# Nanobody design against bacterial small ribosomal subunit protein uS15

Target sequence: MVEKKTTNIAEKNNSKKDVKKNDSGSSEFQVTVFTKRIKTLTEHLKINKKDHNTRRGLMRLVGKRKKILSYLKGKSTDRYDSIIKSLGLRR

Starting nanobody, numbered sequentially: QVQLQESGGGLVQAGGSLRLSCAKSGRGLRPVVMGWFRQAPGKEREFVAAIDFPRNITNYADSVKGRFTILRDKGMNTAYLQMNSLEPEDTAVYYCAADIQPRNGPTFRIFWGQGTQVTVSS

Backbone model:
Amino acid sequence: MVEKKTTNIAEKNNSKKDVKKNDSGSSEFQVTVFTKRIKTLTEHLKINKKDHNTRRGLMRLVGKRKKILSYLKGKSTDRYDSIIKSLGLRR
Amino acid sequence: QVQLQESGGGLVQAGGSLRLSCAKSGRGLRPVVMGWFRQAPGKEREFVAAIDFPRNITNYADSVKGRFTILRDKGMNTAYLQMNSLEPEDTAVYYCAADIQPRNGPTFRIFWGQGTQVTVSS
Repeated sequence: MVEKKTTNIAEKNNSKKDVKKNDSGSSEFQVTVFTKRIKTLTEHLKINKKDHNTRRGLMRLVGKRKKILSYLKGKSTDRYDSIIKSLGLRR
Repeated sequence: QVQLQESGGGLVQAGGSLRLSCAKSGRGLRPVVMGWFRQAPGKEREFVAAIDFPRNITNYADSVKGRFTILRDKGMNTAYLQMNSLEPEDTAVYYCAADIQPRNGPTFRIFWGQGTQVTVSS
């Protein structure tokens, strides 16, 4: 059971890796991904207003993105400003 | 079932150019964000570029801004990385990643390609 699952599970389970794992620029990719997922779920919930499981998932994604953005801002103001401008956040 | 296939890597002299491709194959799910990463020997994998497919919004690492361009195809299955003004420091295995959205529901997955070698000689 040890072999091939390590790579796939790490990519699927990204729970521990999402949090300040490294500074190789993966923060920008993760913020981009989370921003798109947040938008998708927000549109879904406009139509499916009683989908409370999806609403909880949306709130979790918002929290994850906030943590990554806070980490990035502490690490590099320039990288933070660039990604915020690129994605149209804080406007 | 879903696979990402990188191509276009190879050996090039400093100052040269290469174009990498990353094509999604498999079921009818569409990528919504695609990106490129690279890993040089003995170093951690680092972000290079990302693109939001529907809106064509791009992001780049500072080390490649102005030299690399990420593009998408009209069919929404392929991302390209145009690499110009290559330097020996760009030598690495380049990996494609994609966030793929299912048609119904909130489950998302990130898929990775196997990588393609880019070698820049001086």

All structures and binding outcomes here are computed rather than measured.

## 1. Positions 33, 108 and 110

In terms of predicted binding, V to S at position 33, F to W at 108 and I to M at 110 are a step backward from the starting template. Binder V33 originally rests against target F29, T32, V33 and K36, and binder F108 against target R37 and T40. The variant cannot be placed reliably, though a polar serine plausibly suits that largely nonpolar patch less than valine.

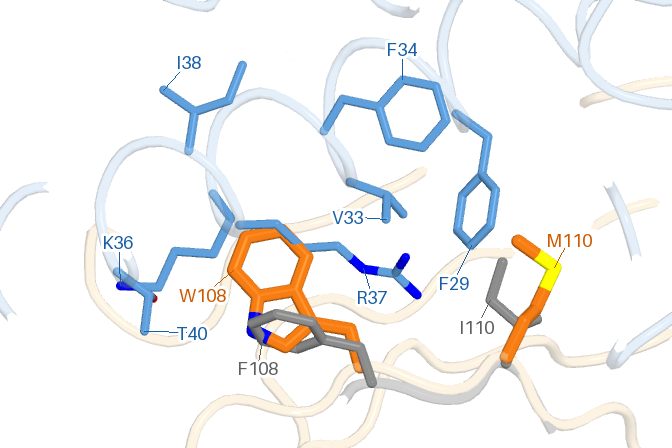
Substitutions F to W at 108 and I to M at 110 are overlaid on the template's pose near target F29 and R37, with old side chains gray, new ones orange and target residues blue. Only one of the repeated predictions is pictured each time, with dashes for its possible hydrogen bonds; the text goes by what most predictions agree on, which may be fewer bonds.

## 2. Positions 55 and 108

R to W at position 55 with F to L at 108: predicted binding deteriorates versus the template. The variant removes a positive charge beside target K36 and K39, but also the aromatic ring against target R37 and T40. With no dependable pose, the cause stays open.

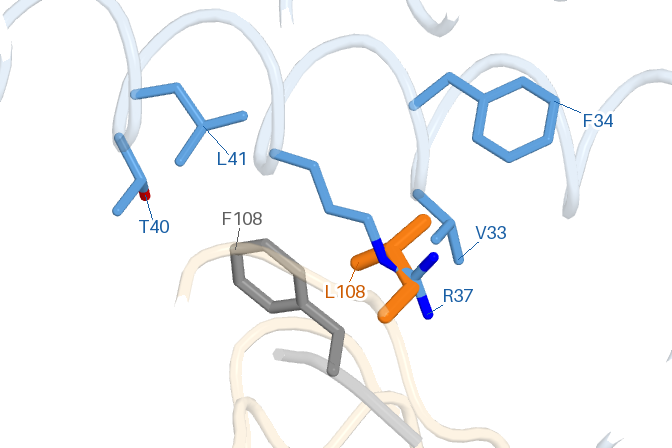
F to L at 108 is overlaid on the template's pose near target R37 and T40.

## 3. Positions 35, 99 and 110

G to D at position 35, D to F at 99 and I to L at 110 probably impair binding, by the model's estimate. Phenylalanine cannot reproduce binder D99's salt bridge to target R37, and position 35 gains a charge near target F29. Either could matter, but the pose is uncertain.

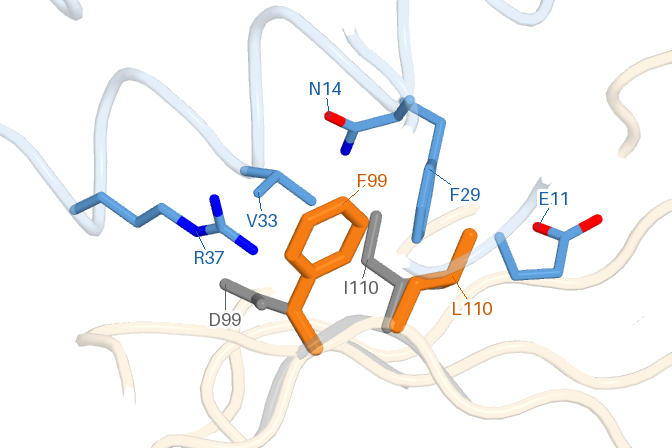
D to F at 99 and I to L at 110 are overlaid on the template's pose near target F29, V33 and R37.

## 4. Positions 55 and 109

Here R to G at position 55 and R to Q at 109 are examined. Predicted binding is greatly enhanced, and this variant becomes the template. Binder R55 sat near target K36 and K39, while binder R109 grazed target K12 and R37. Neither replacement holds a steady contact, so relief of repulsion between positive charges is a likely explanation. The pose also shifts, bringing binder A50 against target F29 and T32.

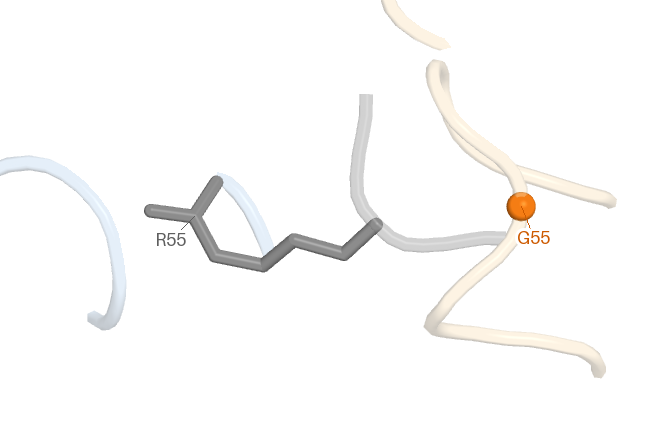
R to G at 55 is shown with the old binder overlaid on the new pose and no target residue close enough to draw.

## 5. Positions 30, 52 and 101

For predicted binding, R to S at position 30, D to E at 52 and Q to K at 101 are neither a gain nor a loss, so the template stays. Binder position 52 trades its salt bridge with target K36 for one with K39, and binder K101 settles against target T40. Position 30 has no steady contact either way. These exchanges may simply balance.

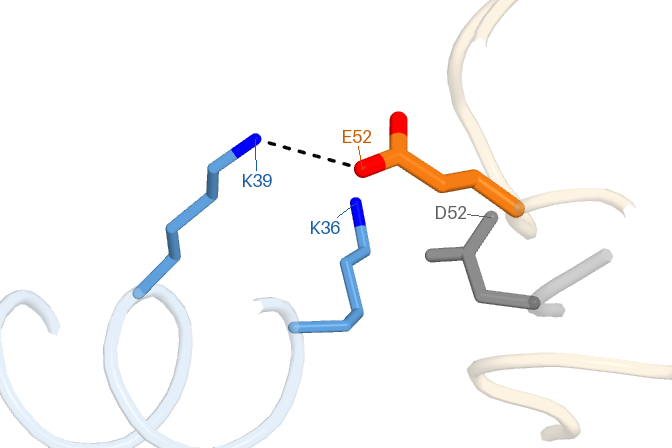
D to E at 52 is shown with target K36 and K39.

## 6. Positions 52, 54 and 106

D to E at position 52, P to E at 54 and P to L at 106: predicted binding improves, and all three enter the template. In a shifted pose, binder E52 keeps the salt bridge to target K36 and binder E54 adds another. Binder L106 packs against target L41 and H44, whereas proline only brushed the target. Both charge pairing and nonpolar packing could contribute.

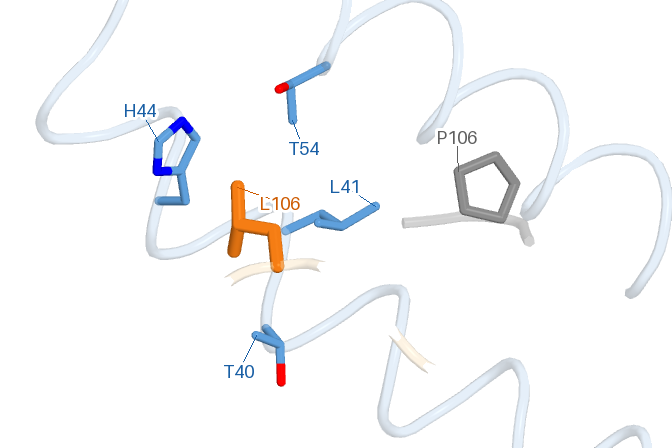
P to L at 106 is shown near target L41 and H44, with the old binder overlaid on the new pose.

## 7. Positions 53, 58 and 105

F to M at position 53, T to A at 58 and G to T at 105 are expected to improve binding, and are carried forward. The contacts do not explain why. Binder positions 53 and 105 have no steady partner before or after, position 58 still just grazes target S86, and some neighboring packing is lost.

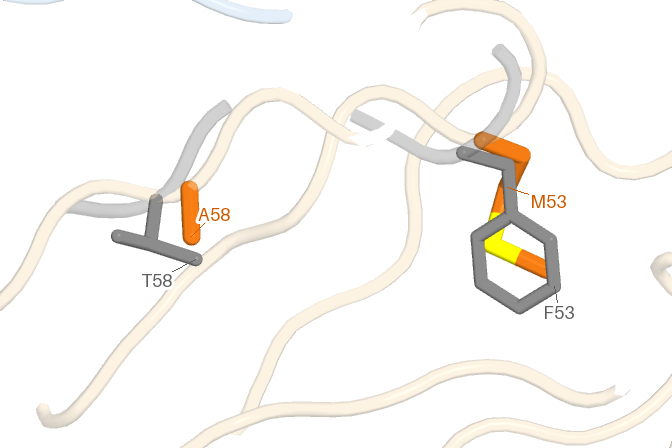
T to A at 58 and F to M at 53 are shown, with no target residue close enough to draw.

## 8. Positions 34, 57 and 101

This variant examines M to A at position 34, I to K at 57 and Q to K at 101. Predicted binding is diminished. Binder I57 lightly touched target S86 and L87, whereas K57 lies near target K39, suggesting renewed repulsion. Binder A34 still skims target F29, and binder K101 finds no steady partner.

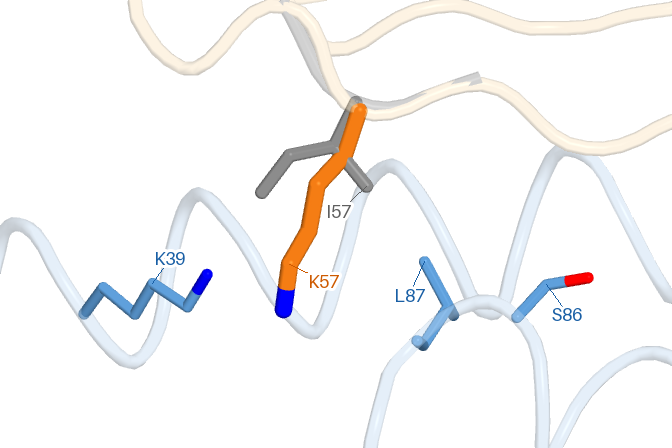
I to K at 57 is shown near target K39, S86 and L87, with the old binder overlaid on the new pose.

## 9. Positions 34, 99 and 110

In predicted binding, M to I at position 34, D to Y at 99 and I to D at 110 are a large step backward. Binder Y99 packs against target F29 and V33 but lacks the salt bridge to R37. Binder D110 gives up isoleucine's contact with target F29, a ring better suited to nonpolar partners. Both losses may count.

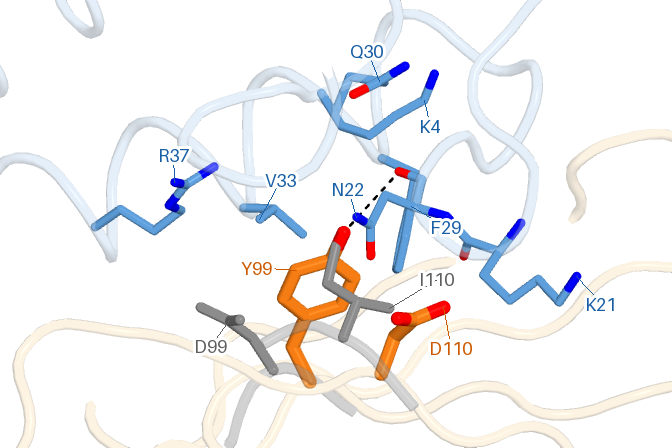
D to Y at 99 and I to D at 110 are shown with target F29, V33 and R37.

## 10. Positions 32 and 99

V to A at position 32 with D to L at 99: predicted binding deteriorates sharply. Binder A32 still meets target K36, and binder L99 still meets target V33. The salt bridge to target R37 disappears, however, and binder V33 slips away from target V33 as the pose moves.

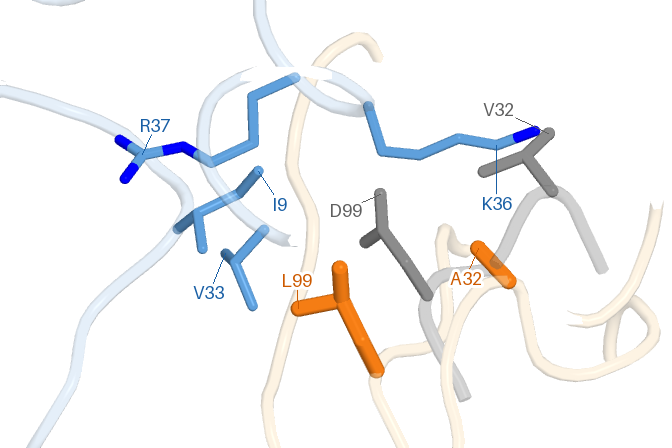
D to L at 99 and V to A at 32 are shown with target V33, K36 and R37.

## 11. Positions 55, 99 and 101

G to D at position 55, D to L at 99 and Q to K at 101 are predicted to impair binding severely. No trustworthy pose emerges. Removing binder D99 while adding a lysine plausibly makes this loop a poorer match for target R37.

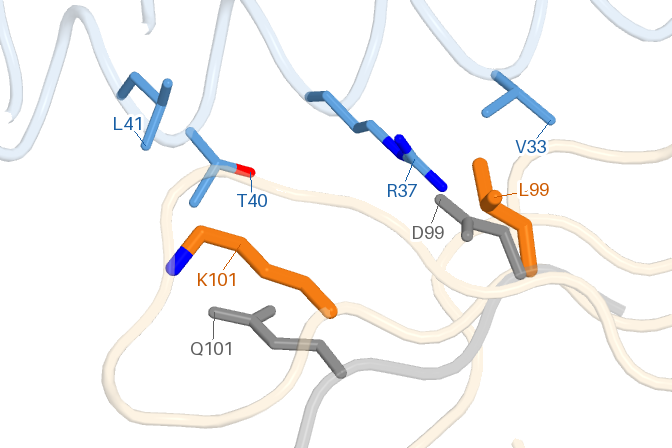
D to L at 99 and Q to K at 101 are overlaid on the template's pose near target V33, R37 and T40.

## 12. Positions 99 and 107

Here the substitutions are D to L at position 99 and T to R at 107. Predicted binding is greatly diminished. Binder position 107 has no steady contact in either form, which points toward the lost salt bridge with target R37, although the added positive charge could also hurt.

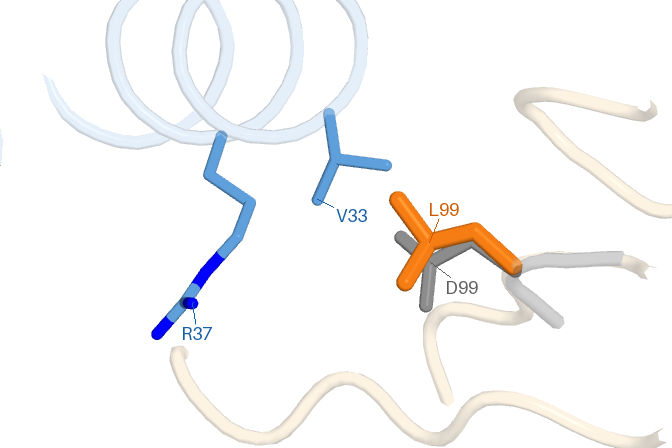
D to L at 99 is shown near target V33 and R37, with the old binder overlaid on the new pose.

## 13. Positions 32, 55 and 99

In terms of modelled binding, V to A at position 32, G to D at 55 and D to L at 99 fall far behind the template. Binder D55 forms a salt bridge to target K39, where glycine had no steady contact. That apparently cannot offset losing the bridge to target R37 and binder V33's packing against target F29 and V33.

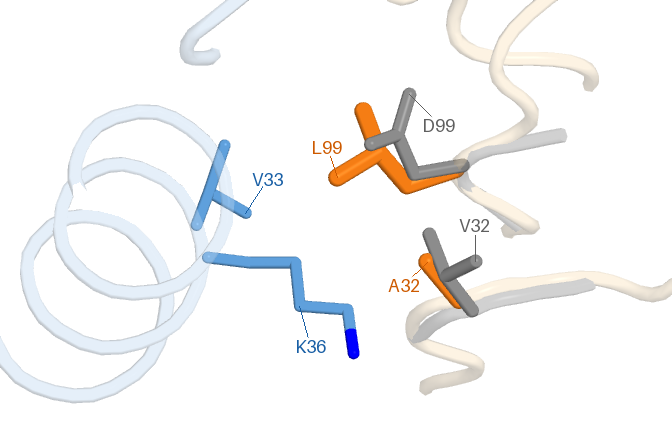
D to L at 99 and V to A at 32 are shown near target V33 and K36, with the old binder overlaid on the new pose.

## 14. Positions 50, 108 and 110

A to V at position 50, F to I at 108 and I to V at 110: predicted binding deteriorates. Binder V50 packs more fully against target F29 and T32, and binder V110 retains target F29. Binder I108, though, leaves target R37 and T40 for V33, F34 and L61. The shifted pose also breaks binder N59's hydrogen bond to target T32, so the new packing may cost more than it returns.

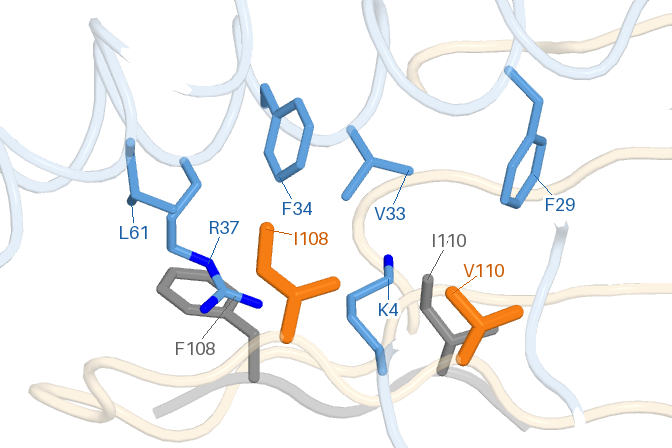
F to I at 108 and I to V at 110 are shown near target F29, V33 and R37, with the old binder overlaid on the new pose.

## 15. Positions 35, 59 and 99

G to I at position 35, N to F at 59 and D to A at 99 probably weaken binding greatly, according to the prediction. The new side chains cannot supply binder N59's hydrogen bond to target T32 or binder D99's salt bridge to target R37. The pose is too uncertain to apportion the loss.

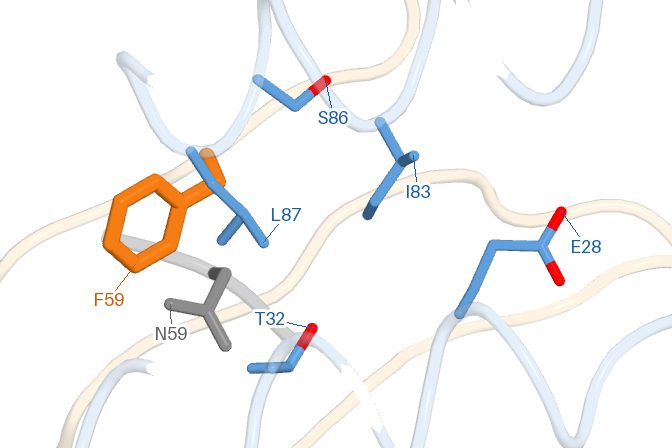
N to F at 59 is shown with target T32, I83 and S86.

## 16. Positions 55 and 99

Here G to D at position 55 and D to L at 99 are examined. Predicted binding is sharply reduced. Even without a shift in pose, binder D55's new salt bridge to target K39 seems not to replace the one lost with R37. Binder V33 again loses its packing against target F29 and V33.

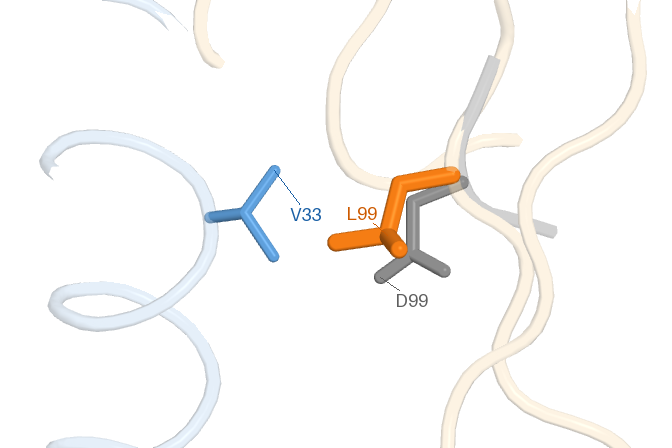
D to L at 99 is shown near target V33, with the old binder overlaid on the new pose.

## What the predictions favor

The best design is variant 7, which combines the substitutions of variants 4, 6 and 7. It has a confidently modelled interface and is predicted to bind far better than the starting nanobody.

Final sequence: QVQLQESGGGLVQAGGSLRLSCAKSGRGLRPVVMGWFRQAPGKEREFVAAIEMEGNIANYADSVKGRFTILRDKGMNTAYLQMNSLEPEDTAVYYCAADIQPRNTLTFQIFWGQGTQVTVSS

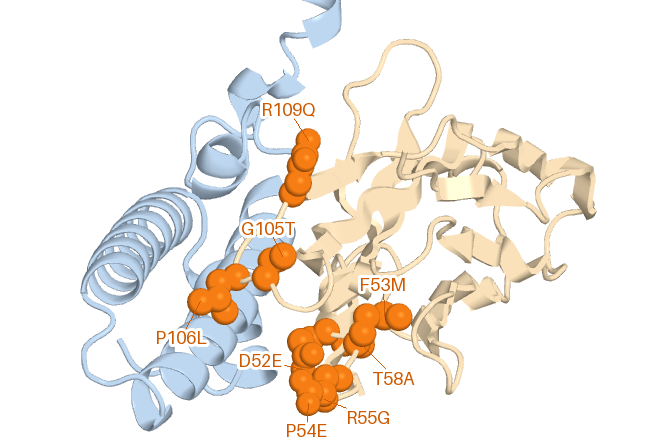
The final complex shows the target in pale blue and the binder in pale orange, with side chains that differ from the start as orange spheres.

The predictions favor acidic side chains facing the target's basic residues: binder D99 with target R37, and binder E52 and E54 with target K36. Every variant that replaces D99 fares worse, although none changes it alone.

Nonpolar side chains carry the packing. Binder V33, F37, F47, A97 and I110 surround target F29, while binder L106 reaches target L41, H44 and T54. Variants that replace binder F108, whose ring lies against target R37 and T40, all lose ground, again alongside other substitutions. Polar N59 on the binder supplies a hydrogen bond to target T32.

The predictions argue against positive charges at binder positions 55 and 57, near target K39, and possibly at 109. Above all, they discourage trading D99 for a nonpolar or aromatic residue, even when a new salt bridge forms elsewhere.